User: How does a minibinder grip a site that mixes greasy side chains with polar groups and backbone that need hydrogen-bond partners? The target is an (S)-ureidoglycine aminohydrolase cupin domain-containing protein from Actinomycetes.

Target sequence: MVGDKAVGEVHWVRTTAADEGKTLFIGLWRSDEQTFPYPFNQDETIHVLEGELLVEYPSGEKVTFVAGDIASFTKGTTTTWTVVKPFKKLFVISD

Starting binder: QRLFLFFLLNFDREMKKIREEAKGLSDEEFEELIEYLEDMADFFALIPPNGYASIRMLIAALRRERRNQ

Computed backbone of the complex, before any changes:
């Protein structure tokens, strides 16, 4: 492999960052197995559609999400994501 | 590239710096900053979609604040 590849693929459903304060991003994201830091710079809610994701918090706490799970994350935490099985989520990012 | 990850990991602090620095820019310099940030957002293909969202939110905040001055 010659260059670095994107860590996943996104399909945007909505990308609103209006000057009047509306901020709403909705999309689908998929990724194969990898580990990367994930800072929650905005609130995010996900619906896991496929695969398995391990999320590690700064405390050392680890939580696993599998297909069917819905989870919500509050702005202000930097986590580490490990995609354990090829993963797909529907996500909503808002502020 | 690693600078972009550093930026996202320190987003609140870096955003405050950029918003303060933007207050002193001419209109031309401001639009150059916006173009730079738009290019940054495109580069975030190496980071999950929250990087793109973060930069887009910063751009929106900068434009709002510029208009309200």
């Amino acid at each position: 492999m010659v260059g670095d590849k994107a860590v996943g693929e996104v399909h945007w459903v909505r990308t609103t960052a209006a000057d009047e304060g509306k901020t709403l991003f909705i999309g689908l994201w998929r990724s194969d197995e990898q580990t990367f830091p994930y800072p929650f710079n905005q609130d995010e809610t996900i619906h896991v559609l496929e695969g398995e994701l391990l999320v590690e918090y700064p405390s050392g706490e680890k939580v696993t999400f599998v297909a069917g799970d819905i989870a919500s994350f509050t702005k202000g935490t930097t986590t580490t994501w490990t995609v354990v099985k090829p993963f797909k989520k529907l996500f909503v990012i808002s502020d | 590239q690693r600078l972009f990850l550093f930026f996202l990991l320190n987003f609140d602090r870096e955003m405050k710096k950029i918003r303060e620095e933007a207050k002193g820019l001419s209109d031309e310099e401001f639009e150059e900053l916006i173009e730079y940030l738009e290019d940054m957002a495109d580069f975030f293909a190496l980071i999950p979609p929250n990087g793109y969202a973060s930069i887009r939110m910063l751009i929106a905040a900068l434009r709002r604040e510029r208009r309200n001055q």

Model: It must balance burying nonpolar surface against satisfying polar groups. All structures and binding outcomes here are computed predictions, not measurements. Changes are always in the binder, and the residues they touch are the target's. Each candidate is compared with its parent, the best design so far.

User: What does F11M+P48L+A61K do? Phe11 touches target Asn41, Pro48 meets Val7, Phe36 and Tyr38, and Ala61 has no steady partner.

Model: Computed binding goes up, making this the parent. Met11 keeps Asn41, Leu48 only grazes the target, and Lys61 finds nothing lasting. Binder Ala45 and Leu46 gain backbone hydrogen bonds to Trp12 and Val10, perhaps because losing proline lets the loop settle.

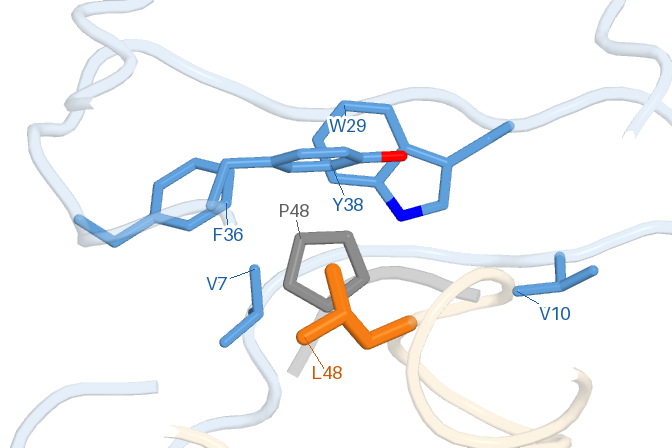
P48L near target Val7, Trp29 and Tyr38, with the old side chain gray, the new orange and target residues blue. The close-ups each come from a single predicted structure, whose polar contacts are dashed; the text follows the consensus of the predictions, so the two can differ.

User: And A53I+M57T? Ala53 sits against target Phe25 and Ile93, Met57 against Thr23, Phe25, Gln42 and Asp95.

Model: The modelled interaction gets weaker. Ile53 adds Gln42, but Thr57 holds nothing steadily, and binder Tyr52 and Arg56 lose Phe25. The branched isoleucine may push the helix away.

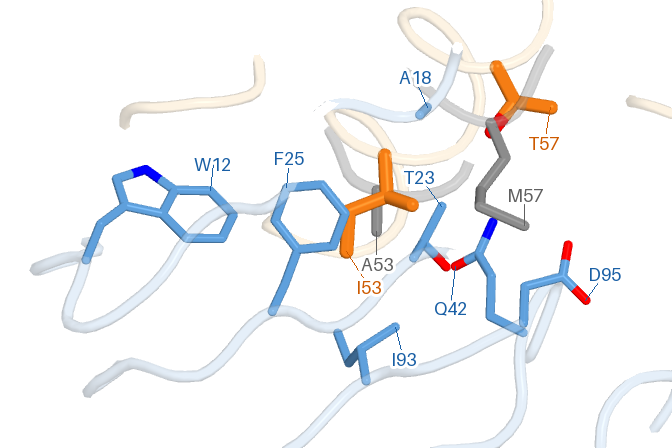
A53I+M57T with target Thr23, Phe25, Gln42 and Ile93.

User: What about Q1T+M57T? Gln1 brushes target Met1, and Met57 lies as before.

Model: This pair raises computed binding and is carried forward. Thr1 has no lasting contact, while Thr57 touches Thr23 and hydrogen-bonds to Gln42. Threonine evidently fits here, casting suspicion on Ile53 in the previous candidate.

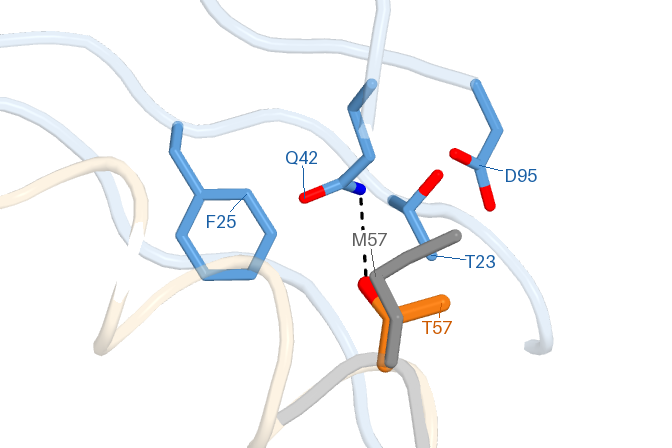
M57T with target Thr23, Gln42 and Asp95.

User: N50M+K61L? Asn50 touches target Tyr38 and bonds to Pro39's backbone; Lys61 skims Asp95.

Model: Computed binding is essentially unchanged, so the parent stays. Met50 lies against Tyr38 and Pro39, and Leu61 has no partner. Added nonpolar contact may offset the lost hydrogen bond.

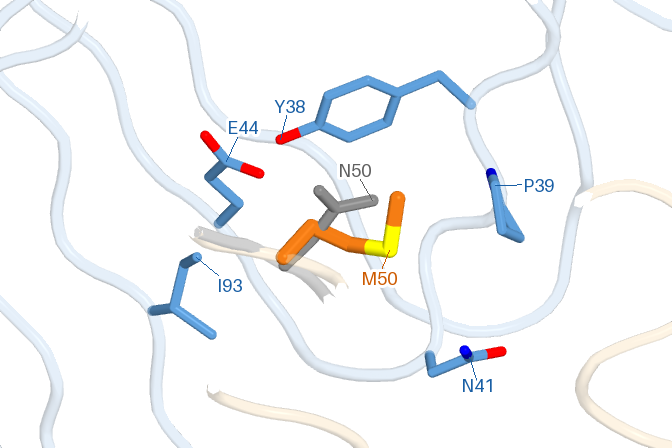
N50M with target Tyr38 and Pro39.

User: L46M+R56K+A60L? Leu46 pairs backbones with target Val10, Arg56 rests on Phe25, and Ala60 on Ala17.

Model: Down goes computed binding. Met46 and Lys56 keep those contacts, while Leu60 meets Asp19 instead. Leucine beside a carboxylate may be a poor match, but the cause is unclear.

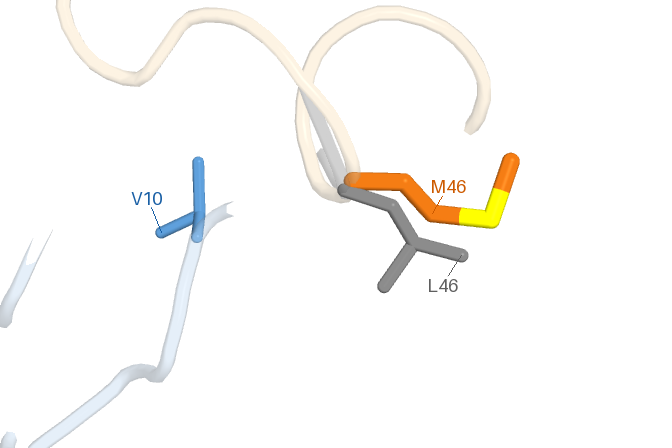
L46M with target Val10.

User: A45D+L46H? The old residues use their backbones to bond with target Trp12 and Val10, respectively.

Model: The modelled interaction gets far weaker, and no reliable arrangement emerges. Polar side chains may disturb the local fold that presents this backbone.

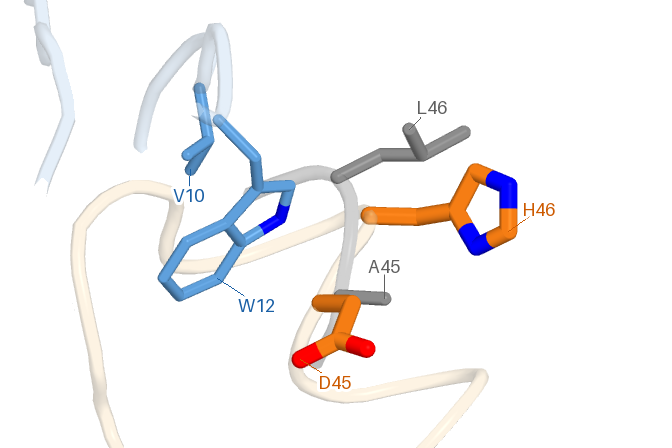
A45D+L46H laid onto the parent's pose, with target Val10 and Trp12.

User: R2Y+L8Y+L48Y? Arg2 forms a salt bridge with target Asp4, Leu8 touches Pro39 and bonds to Asn41, and Leu48 grazes Val7, Tyr38 and their neighbours.

Model: Computed binding falls. Tyr8 hydrogen-bonds to Pro37's backbone, and Tyr48 to Pro39's backbone and Asn41. However, the salt bridge goes, as do bonds from binder Ile47 to Gly8 and Ser54 to Asn41. These losses may outweigh the gains.

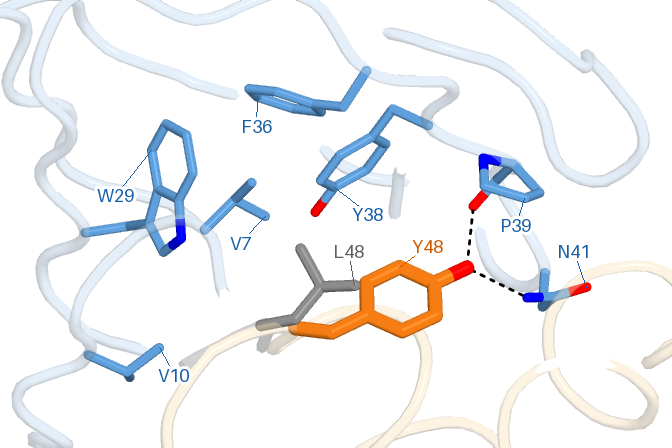
L48Y with target Tyr38, Pro39 and Asn41.

User: L8F+N50Q? Leu8 still meets target Pro39 and Asn41, and Asn50 meets Tyr38 and Pro39.

Model: The modelled interaction gets stronger, giving a new parent. Phe8 rests on Pro39. Gln50 reaches Tyr38, Phe40 and Ile93, hydrogen-bonding to Glu44 and the backbones of Asn41 and Gln42. Its extra methylene probably brings the amide within range, though Phe8 may contribute too.

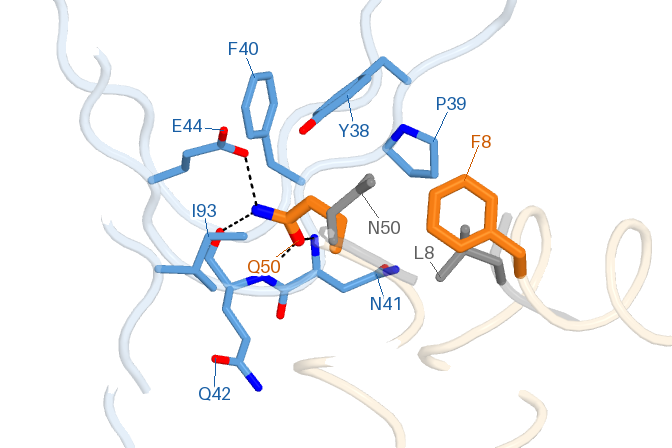
L8F+N50Q with target Pro39, Asn41, Gln42 and Glu44.

User: L5F+Y52F+R63Q? Leu5 brushes target Val2, Arg63 brushes Asp19, and Tyr52 lies against Trp12, Thr15 and Phe25.

Model: Computed binding drops sharply. Phe52 keeps the same partners, Phe5 grazes Met1, and Gln63 loses touch. Removing positive charge near Asp19 might matter, but the contacts hardly explain so large a fall.

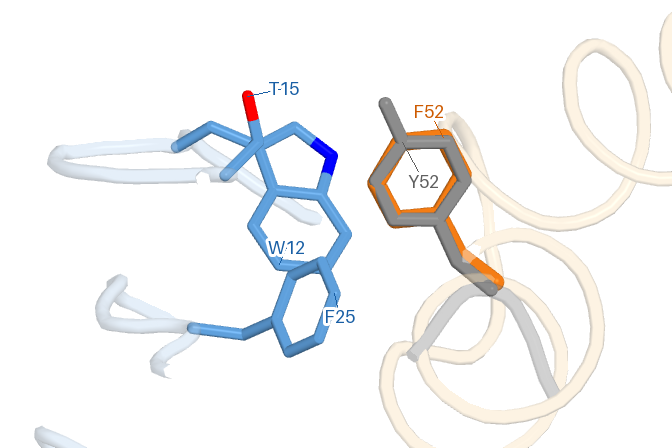
Y52F with target Trp12, Thr15 and Phe25.

User: L5Y+I47S+R56M? Leu5 skims target Val2, Ile47 touches Ala6 and Gly8 with a backbone bond to Trp29, and Arg56 meets Ala17 and Phe25.

Model: Computed binding goes up, and all three changes are kept. Tyr5 settles against Val2 and Gly3, Ser47 fits beside Val7 and Gly8 while retaining the Trp29 bond, and Met56 keeps Phe25. An uncharged chain may suit that ring, and a smaller residue the tight loop.

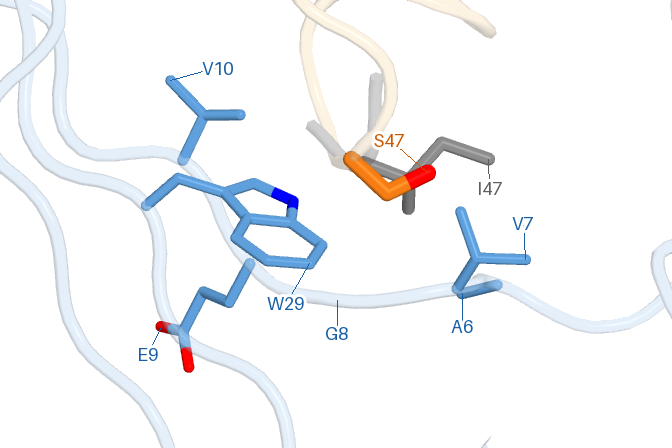
I47S with target Val7, Gly8 and Trp29.

User: M11Y+S47D+Y52F? Met11 touches target Asn41, Ser47 sits by Val7, Gly8 and Trp29, and Tyr52 by Trp12, Thr15 and Phe25.

Model: A stronger modelled interaction makes this the parent. Asp47 hydrogen-bonds to the backbones of Val7 and Gly8, plausibly because its carboxylate accepts their amide hydrogens. Tyr11 and Phe52 keep their predecessors' partners, so Y52F alone is unlikely to explain the earlier drop.

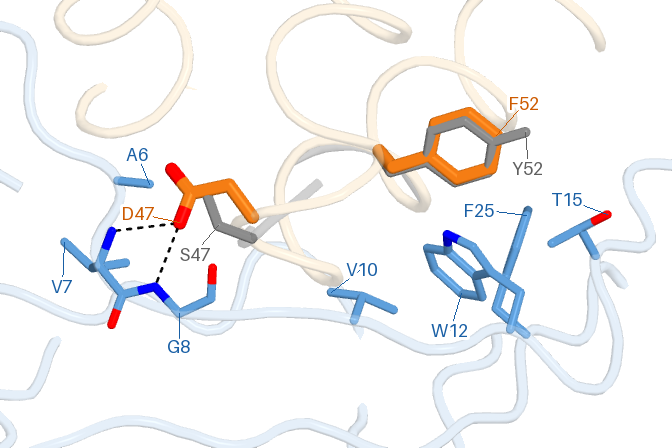
S47D+Y52F with target Val7, Gly8, Trp12 and Phe25.

User: F8L+D47I+Q50N? Phe8 meets target Pro39 and Asn41, Asp47 bonds to Val7 and Gly8, and Gln50 to Asn41, Gln42 and Glu44.

Model: Restoring these starting residues sends computed binding far down. Leu8 loses Pro39, Ile47 bonds only through its backbone, and Asn50 retreats to Tyr38 and Pro39. The lost polar network is a likely cause.

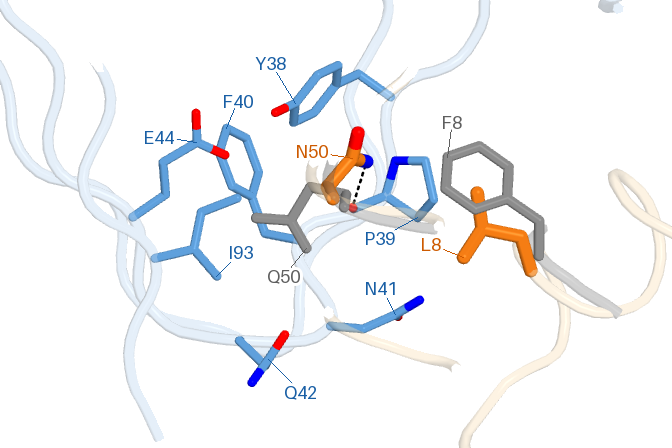
F8L+Q50N with target Tyr38, Pro39, Gln42 and Glu44.

User: Y5H+L46M+D47F? Tyr5 touches target Met1, Leu46 pairs with Val10, and Asp47 holds the Val7–Gly8 backbone.

Model: The modelled interaction becomes much weaker. His5 loses contact, and Met46 keeps its pairing. Phe47 touches Met1, Val7 and Gly8, but its ring cannot replace aspartate's hydrogen bonds, which probably costs it.

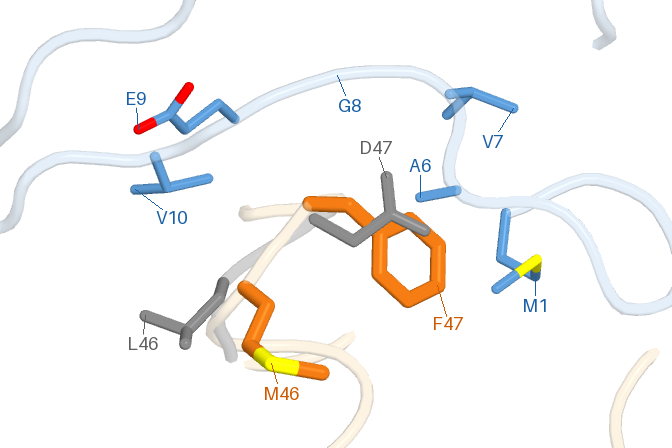
L46M+D47F with target Val7, Gly8 and Val10.

User: P49M+A53L? Pro49 nestles among target Val10, Trp12, Trp29, Phe91 and Ile93; Ala53 meets Phe25, Ile93 and Gln42.

Model: Computed binding plunges, leaving no trustworthy complex. Both replacements are longer and may overfill snug spaces, and proline may also help start its helix.

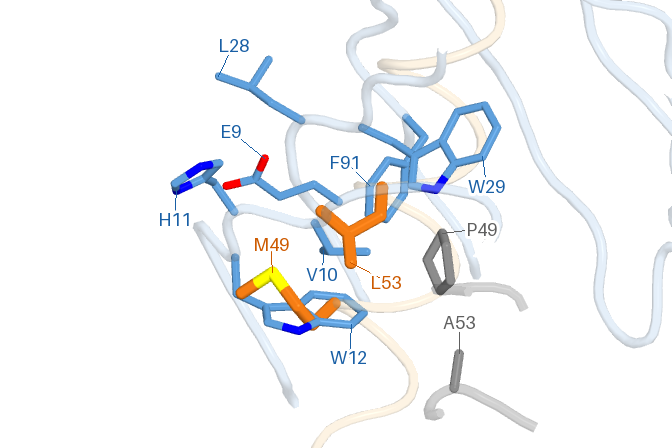
P49M+A53L laid onto the parent's pose, with target Trp12, Trp29 and Phe91.

User: F52M+A53L+T57L? Phe52 covers target Trp12, Thr15 and Phe25, Ala53 adjoins Phe25 and Ile93, and Thr57 hydrogen-bonds to Thr23 and Gln42.

Model: The modelled interaction weakens greatly, and the binder's placement is uncertain. Leucine cannot supply threonine's hydroxyl, and crowding at position 53 is again plausible.

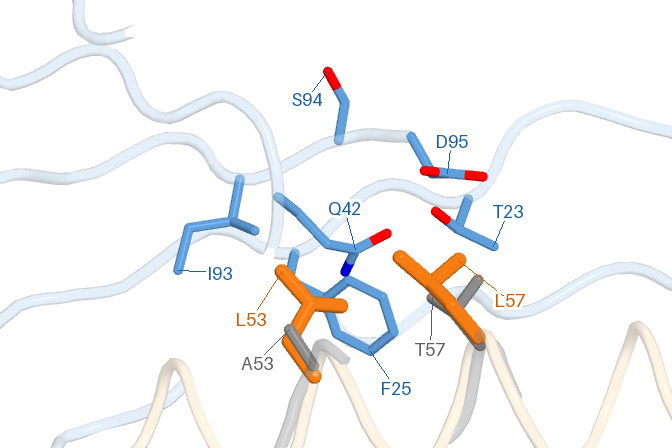
A53L+T57L laid onto the parent's pose, with target Thr23, Phe25 and Gln42.

User: L46K+L48Y+Q50T? Leu46 pairs with target Val10, Leu48 touches Val7, and Gln50 reaches Asn41, Gln42 and Glu44.

Model: Computed binding goes down steeply. Lys46 keeps the pairing, Tyr48 shifts to Val2, and Thr50 bonds only to Tyr38. Threonine is probably too short for glutamine's partners.

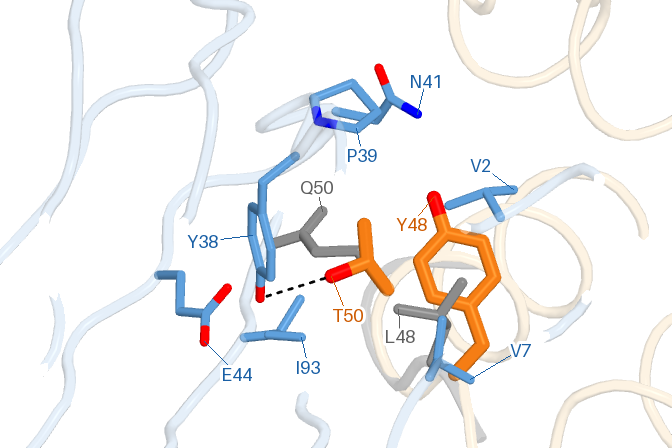
L48Y+Q50T with target Val2, Tyr38 and Glu44.

User: F8W+L46F+P49F? Phe8 meets target Pro39 and Asn41, Leu46 pairs with Val10, and Pro49 sits among Trp12, Trp29 and Phe91.

Model: Far weaker is the modelled interaction, with no dependable binding geometry. Phe49 may not fit the aromatic pocket, though any of these enlargements could interfere.

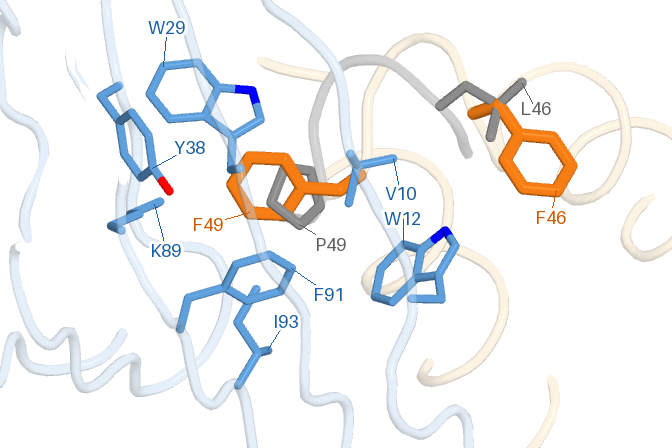
L46F+P49F laid onto the parent's pose, with target Val10, Trp12 and Trp29.

User: Which design comes out best?

Model: The candidate made by M11Y+S47D+Y52F. Its computed binding is far above the start's, and its interface is confidently predicted.

Final binder: TRLFYFFFLNYDREMKKIREEAKGLSDEEFEELIEYLEDMADFFALDLPQGFASIMTLIAKLRRERRNQ

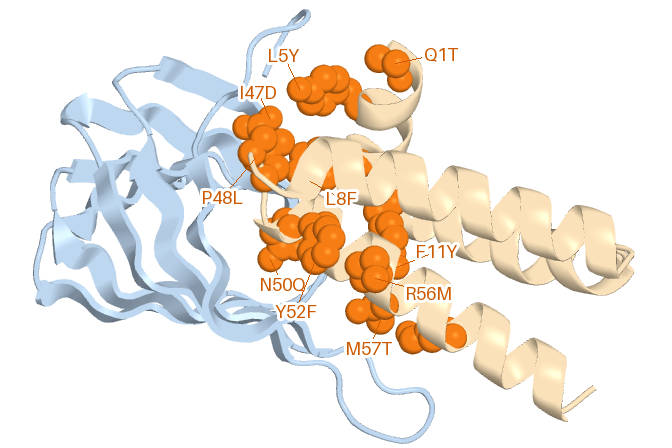
The final complex, target pale blue and binder pale orange, with side chains that differ from the start as orange spheres.

User: What does this target want from a binder?

Model: The predictions favor compact nonpolar residues at the centre: binder Pro49 among target Trp12, Trp29 and Phe91, and Ala53 against Phe25 and Ile93. Beside them, position 52 takes an aromatic ring and 56 methionine, while Phe8 covers target Pro39.

They also favor polar groups with the right reach: Asp47 for the target's Val7–Gly8 backbone, Gln50 for Asn41, Gln42 and Glu44, and Thr57 for Thr23 and Gln42. Binder Ala45 and Leu46 supply backbone bonds, and Lys61 and Arg67 pair with target Asp95 and Asp19.

Since changes came in groups, individual credit remains an inference. Still, the predictions argue against enlarging 49 or 53, shortening Gln50, making 47 greasy, putting tyrosine at 48, or replacing Leu46.